Shaping a minibinder against a PatA-like domain

A glutamine on a helix of the target meets the starting binder in two ways, lying against aromatic side chains while hydrogen bonding to the backbone of a loop. The target is a PatA-like N-terminal domain-containing protein from Desulfuromonas sp., and the binder has 86 residues. All structures here are computed, and every verdict on binding rests on a prediction, not a measurement.

Target sequence: METLLKGSISFMPLPDLLQWLESSRKSGELTLSGKGFSQSFYFEEGSIIFVSSSKPGQRFGEVLAQGGTLDETEVELALVKSQKAGLCFTQYLIEESKVPQEILTENLVQLAEIILMEAVSNPTSRFCFTEVLPEVLSRGTIRIATGRLIMNSLRRMDELNWQSEQPQT

Starting binder sequence: GEAEWEALKREVRAEARKYRDRDREDLTVEERLALLFEIAVEVFETLEEFEEFRAIYEEAAAEAEARGLDFFRDGGAELLPPLPRR

Here is the predicted structure of the unmutated complex.
């Protein structure tokens, strides 16, 4: 009885689903399943607290490496050290590696926006929501305002569409 | 013991050496775990700590594989509970 809601984002658009999860102050995992990939938004009382994706280049440690916050070796070392320190990955980076929380939040928002924009552009995934969260995530301090994420993502899509409509030469 | 720990570290380092110069995108989950375990033997101070870490990661990777997921690409490593502090 852990699965409370499931369906297709072609029927329930992802922005509407995320908005509902926020306004209802749900806690749990929303998983989007596509062909050969899985992506998740983790909610605590309506706020997004973590985002993950199985697509190449979308693992959070890889996002940090691509953005220049850490290199790939530093990400792997932090994974191991966070386990020894008894902290979740993001909290270890804040407390021990002194990475500013706002930088980590910006990278999570960037990943969440990519996922959201992909889902709006090609709404083929199925979704599943469960009220189970990995306990380690609830100990973290990062909280993303879901409504702001949605608004920013849709604004960026409008900007990209405007740019793509400009004539070449 | 200490001798057992030192022997295990040598074994872990030897296994990791096979894959160190290859692109991670070309490696299997097991091969990537070998590289992660090389880092772990330099971080953990005891055999017991390392064995606990390895068991958790191997089990999580096997569970992901059973679900048709890639442990490293699906962010599973970043979601594992931290080890208890001693």
């Amino acid at each position: 009885m852990e699965t409370l809601l499931k369906g297709s984002i072609s029927f329930m658009p992802l922005p509407d689903l995320l908005q509902w999860l926020e306004s209802s102050r749900k806690s749990g995992e929303l998983t989007l399943s596509g062909k050969g990939f899985s992506q998740s938004f983790y909610f605590e009382e309506g706020s997004i607290i973590f985002v993950s994706s199985s697509k190449p280049g979308q693992r959070f440690g890889e996002v940090l490496a691509q953005g220049g916050t850490l290199d790939e070796t530093e990400v792997e070392l932090a994974l191991v050290k966070s386990q020894k320190a008894g902290l979740c990955f993001t909290q270890y980076l804040i407390e021990e590696s002194k990475v500013p929380q706002e930088i980590l939040t910006e990278n999570l928002v960037q990943l969440a926006e990519i996922i959201l924009m992909e889902a709006v552009s090609n709404p083929t995934s199925r979704f599943c929501f469960t009220e189970v969260l990995p306990e380690v995530l609830s100990r973290g301090t990062i909280r993303i305002a879901t409504g702001r994420l949605i608004m920013n993502s849709l604004r960026r899509m409008d900007e990209l569409n405007w740019q793509s409509e400009q004539p070449q030469t | 013991g200490e001798a057992e720990w030192e022997a295990l570290k040598r074994e872990v380092r030897a296994e990791a050496r096979k894959y160190r110069d290859r692109d991670r995108e070309d490696l299997t989950v097991e091969e990537r775990l070998a590289l992660l375990f090389e880092i772990a033997v330099e971080v953990f101070e005891t055999l017991e700590e390392f064995e606990e870490f390895r068991a958790i990661y191997e089990e999580a990777a096997a569970e992901a594989e059973a679900r048709g997921l890639d442990f490293f690409r699906d962010g599973g490593a970043e979601l594992l509970p931290p080890l208890p502090r001693r």

The glutamine is target Q83. The binder's second and third helices cover the surface around it and target V80, while the binder's C-terminal loop reaches toward target Y42, F50 and L137. Both chains have an L79, so the two need keeping apart. Each design applies binder swaps to the working design, the best so far, and is compared with it.

The first design is F53L/L79P. Binder F53 rests against target V80 and Q83, and binder L79 against target Y42, F50 and L137. The pair is predicted to impair binding severely, and no reliable placement emerges. Leucine offers less surface than phenylalanine, and proline shortens a hydrophobic side chain while constraining the loop, so either could be responsible.

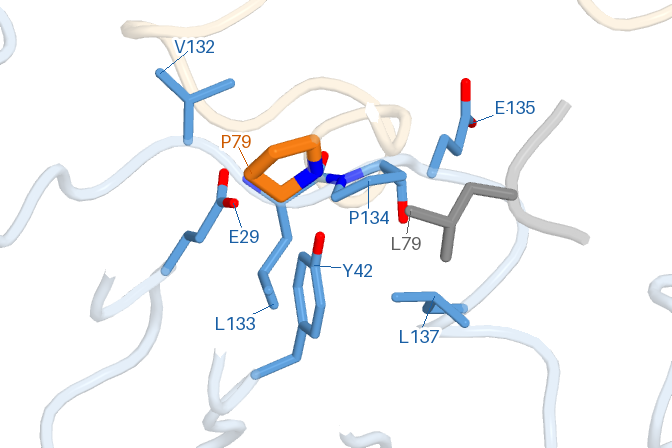
L79P, laid onto the earlier pose near target Y42, P134 and L137, with the old side chain gray, the new one orange and target residues blue. Each close-up shows one of several predicted models, with close polar atoms joined by dashes; a bond that most other predictions lack is treated as absent in the text.

In A40V/E45N/R73K, the alanine in helix 2 grazes target V80, the loop glutamate grazes target K84, and the loop arginine lies against target S54. The modelled interface deteriorates. V40 makes fuller contact with V80, but K73 only brushes the target, and both the salt bridge from binder E49 to K84 and the hydrogen bond from binder P81 to Q83 disappear. The local gain may not cover these losses.

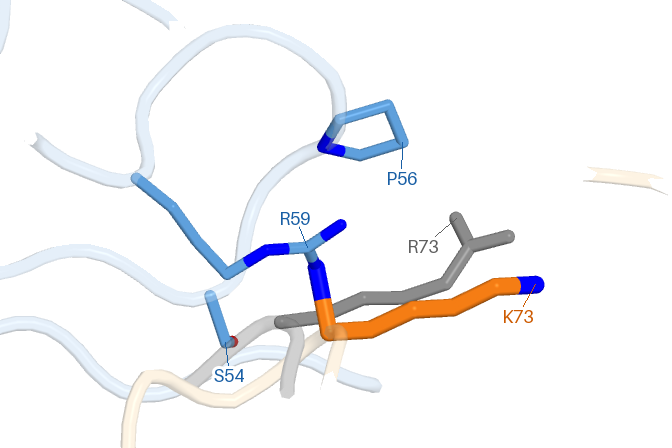
R73K beside target S54, P56 and R59.

L36V/I39V/A40N alters one face of helix 2, where L36 touches target V80, I39 touches target E76, L77 and V80, and A40 sits at the edge of V80. This design is predicted to bind much more weakly and has no dependable pose. Shortening two hydrophobic side chains and adding an amide plausibly leaves the valine poorly covered.

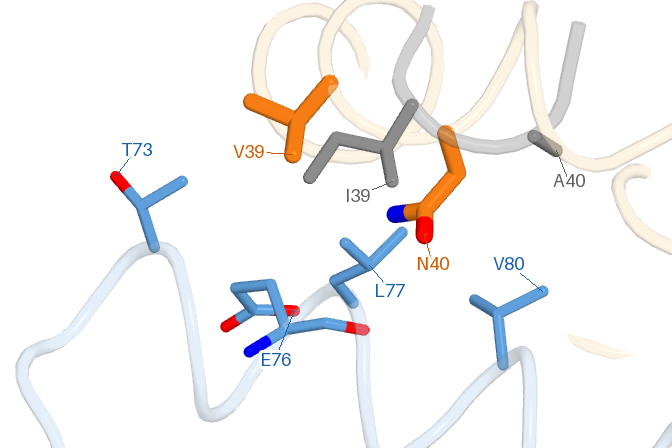
I39V and A40N near target T73, E76, L77 and V80.

Next comes F44H/R73K/L79A. Binder F44, just past helix 2, covers target V80 and K84, R73 meets target S54, and L79 occupies the patch around target F50. The swaps are predicted to destabilize the complex greatly, leaving its arrangement uncertain. Histidine is more polar than phenylalanine and alanine lacks leucine's reach, so two hydrophobic contacts probably suffer together.

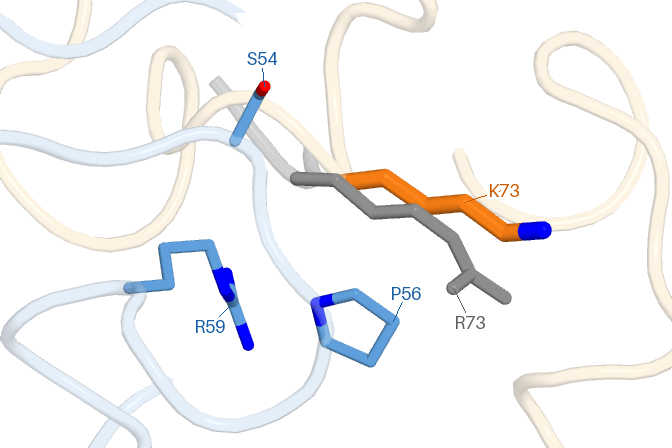
R73K, laid onto the earlier pose near target S54, P56 and R59.

E25Y/E45D changes two loop residues, one with no lasting target contact and the other grazing target K84. Predicted binding is essentially unchanged, so the starting binder remains the working design. Y25 brushes target E62 and E72, and D45 forms a salt bridge with K84. An exposed ion pair competes with water, which may explain why it brings no evident gain.

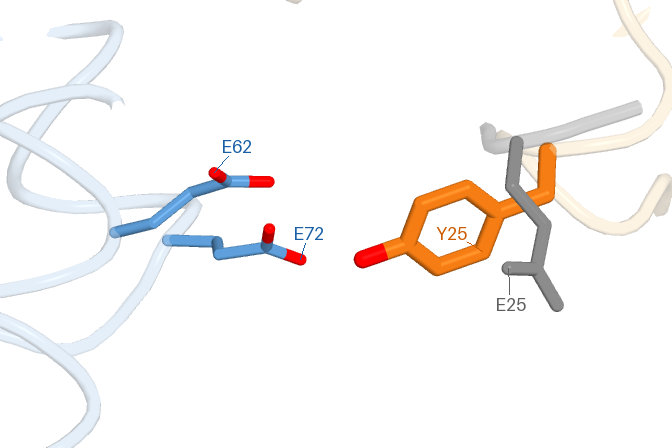
E25Y near target E62 and E72.

D74F/G76D/E78N reworks the C-terminal loop. Binder D74 hydrogen bonds to target S54, G76 has no consistent partner, and E78 lies against target L79 and F89. The modelled interface improves, and this becomes the working design. F74 now lies across target G61, E62, V75, E76 and L79, while D76 skims target S52 and R59. N78 nestles against target F50, C88 and F89 and hydrogen bonds to the backbone of F89 and T90. A neutral amide plausibly suits this spot better than a charge, since it can both donate and accept hydrogen bonds, but the swaps share the credit.

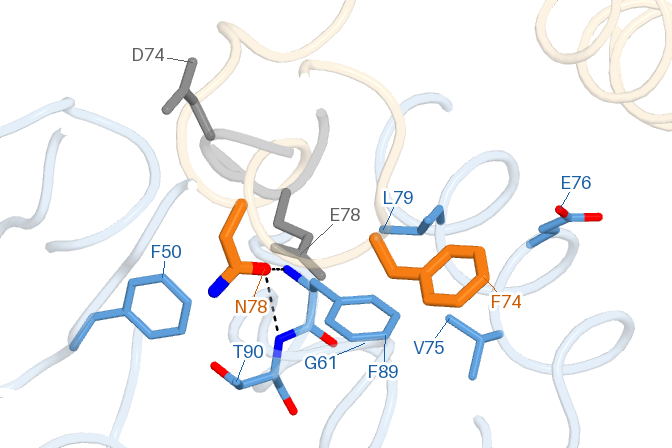
E78N and D74F among target F50, G61, V75, E76, L79, F89 and T90.

R73Q/F74Y/D76P revisits this loop, where R73 and D76 lightly touch target R59 and F74 has the broad contact just described. The design is predicted to bind more weakly. Q73 skims the target from S53 to R59, Y74 lies against S54 instead, P76 finds no partner, and binder L79 loses target L137. The added hydroxyl or the rigid proline may reroute the loop.

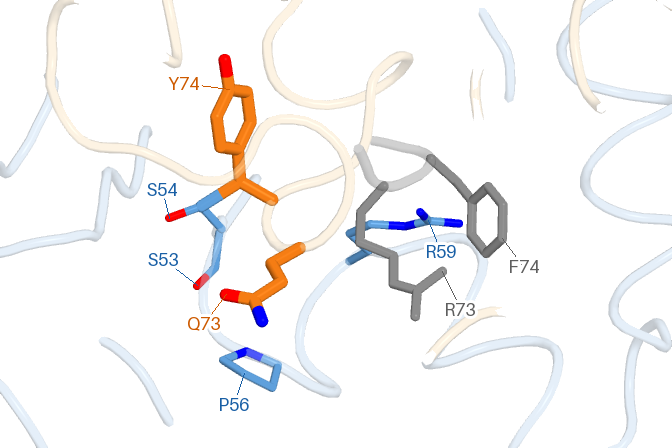
F74Y and R73Q near target S53, S54, P56 and R59, with the old binder laid onto the new pose.

In A7R/A77D, the first alanine sits in helix 1 without a target contact, and the second touches target L79 from the loop. The pair is predicted to stabilize the complex and is carried forward. D77 keeps that contact and adds a salt bridge with target R59, while binder N78 settles against target T90. R7 still has no partner, so charge pairing at D77 is the likelier explanation, though it is not tested alone.

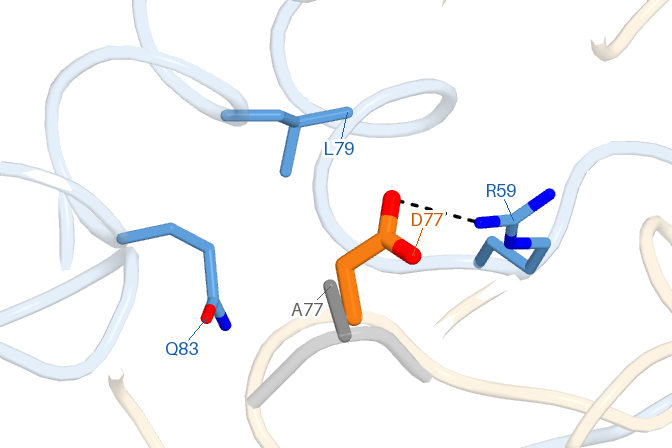
A77D with target R59, L79 and Q83.

F72M/P81G replaces two loop residues whose backbones hydrogen bond to the target in the working design, F72 to R59 and P81 to Q83. The swaps are predicted to impair binding. The pose shifts, M72 only grazes R59, G81 drifts out of contact, and binder N78 loses its hold on target C88 and F89. Glycine may free a loop that proline helps to hold in shape.

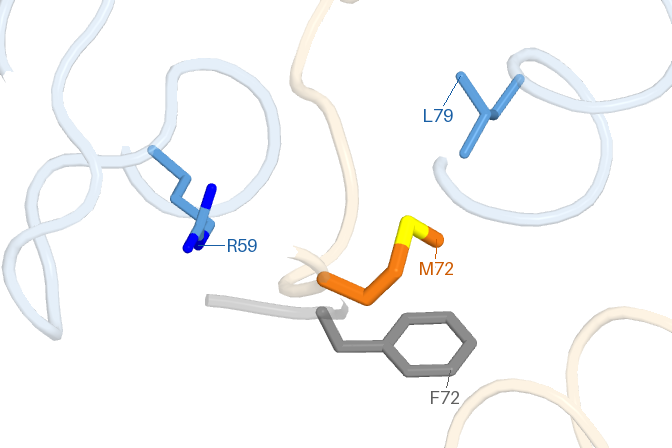
F72M near target R59 and L79.

With R32K/E45S/R85F, the residues replaced are a helix 2 arginine close to the like charge of target R59, the glutamate at the edge of target K84, and a tail arginine against target G86 and L87. The modelled interface deteriorates sharply. S45 still grazes K84, but neither K32 nor F85 holds a contact. Binder N78 loses its packing against target F89, and binder L79 leaves F50. Any relief from charge repulsion seems outweighed by the rearranged loop.

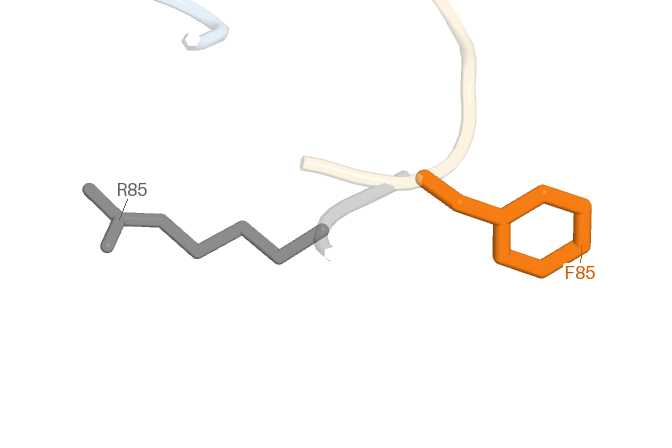
R85F, with the old binder laid onto the new pose and no target residue close enough to draw.

A40F/F74Q involves two light contacts, since A40 grazes target V80 and F74, in the current working design, only brushes target S54. The design is predicted to bind far more weakly. Q74 also brushes S54, but F40 presses against V80, the pose shifts, and binder L36 and F53 both lose that valine. The large ring probably displaces neighbours that already cover it well.

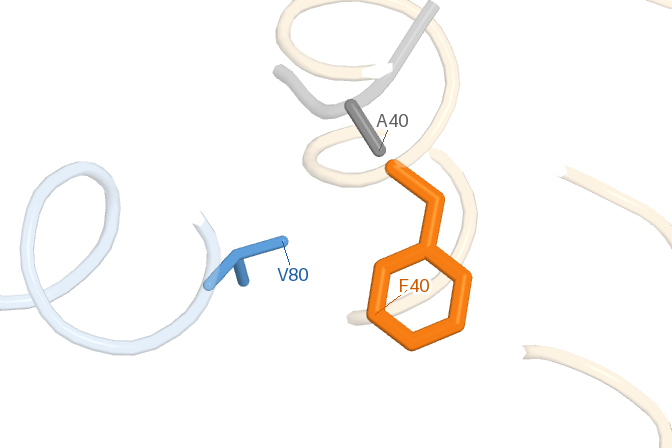
A40F beside target V80.

E25Y/F72L changes the uncommitted loop glutamate and the phenylalanine whose backbone bonds to target R59. Predicted binding stays about level, and the swaps are not kept. Y25 hydrogen bonds to target E62, L72 only skims R59, and binder L69 gains target F37 and S38. Gains and losses may cancel, but the ring at position 72 appears dispensable here.

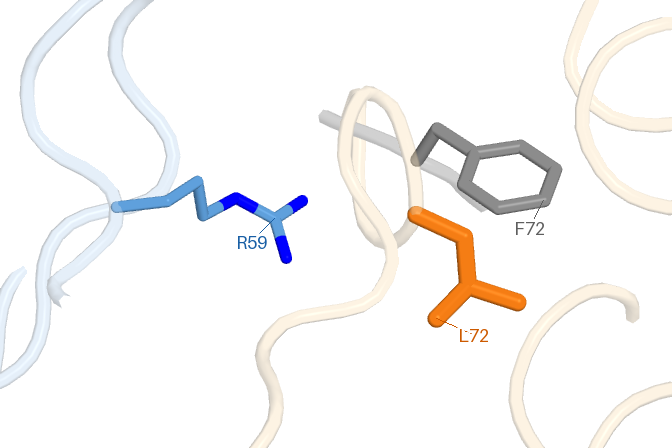
F72L near target R59.

In E45V/P81A, the glutamate borders target K84 and the proline's backbone bonds to target Q83. The pair is predicted to destabilize the complex severely, and no trustworthy pose remains. As with glycine, replacing the proline may loosen the loop. Yet every design that removes the negative charge at position 45 also fares worse, so the cause stays open.

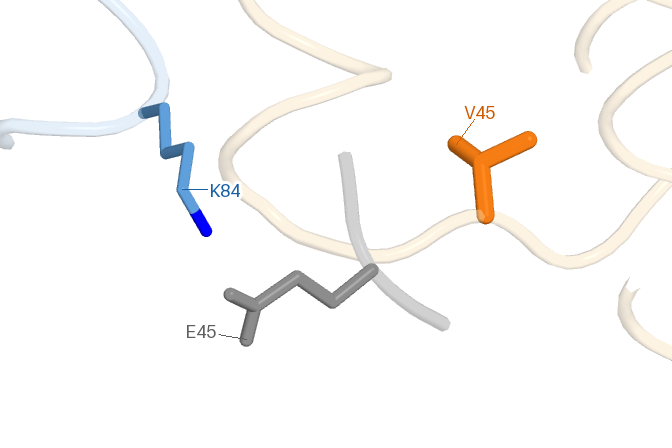
E45V, laid onto the earlier pose near target K84.

I39Y/L79F/P82N changes three nonpolar contacts. Binder I39 meets target E76, L77 and V80, binder L79 meets target Y42, F50 and L137, and P82 meets target G86, L87 and V136. Binding is predicted to be greatly impaired. The binder adopts a different pose, with Y39 against target M151, N82 grazing target Q19 and F79 unengaged. The original site may lack room for the larger rings.

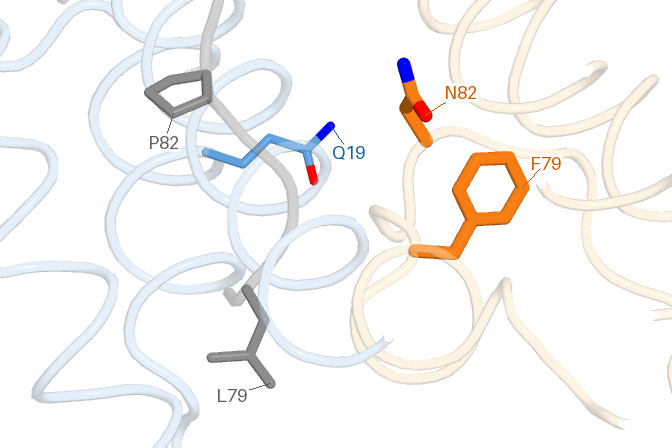
L79F and P82N with target Q19, the old binder laid onto the new pose.

L36F/E63R replaces the helix 2 leucine on target V80 and a helix 3 glutamate with no target partner. The design is predicted to bind more tightly and becomes the working design. F36 spreads over target E76, L79 and V80. R63 makes no lasting contact, although nearby binder R67 gains a hydrogen bond to target S38. Wider coverage by the ring is a likely cause, and fits the poor result of the design containing V36, but an indirect effect of R63 remains possible.

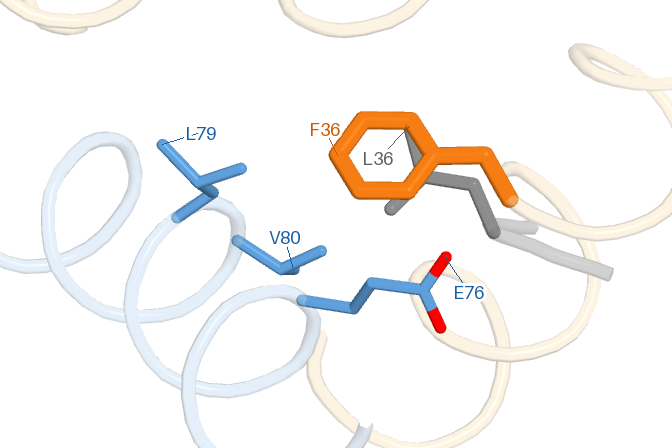
L36F against target E76, L79 and V80.

This last design is the best overall. It carries A7R/L36F/E63R/D74F/G76D/A77D/E78N, has a confidently modelled interface, and is predicted to bind much more tightly than the start.

Final binder sequence: GEAEWERLKREVRAEARKYRDRDREDLTVEERLALFFEIAVEVFETLEEFEEFRAIYEEAAARAEARGLDFFRFGDDNLLPPLPRR

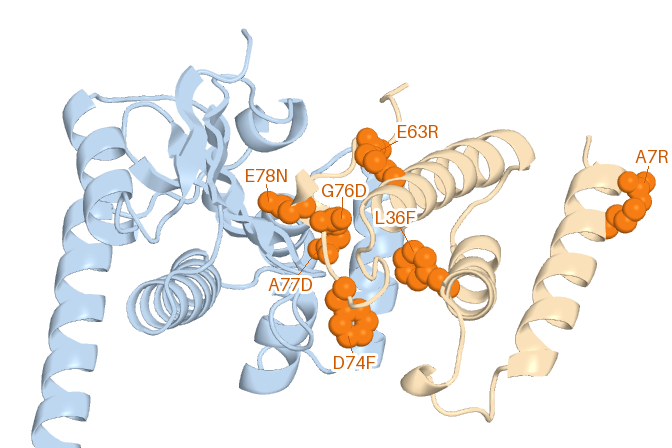
The final complex, with the target pale blue, the binder pale orange and side chains that differ from the start as orange spheres.

The predictions favor a close hydrophobic cover around target V80, supplied by binder F36, I39, V43, F44 and F53, with a small residue at position 40. Target K84 pairs with binder E49, and keeping an acid at binder position 45 is the safer choice. Target Q83 takes the rings of binder F53 and Y57 and hydrogen bonds from the backbone of P81 and L83.

In the binder's loop, the predictions favor leucine at 79 against target Y42, F50 and L137, asparagine at 78 for the backbone of target F89 and T90, and proline at 81. F74 and D77 belong to favored combinations, although F74's broad contact and D77's salt bridge do not persist in the final model. The changes to avoid, judging from swaps made in groups, are shrinking the side chains on target V80, crowding them from position 40, replacing binder L79 with something smaller or bulkier, and giving up P81.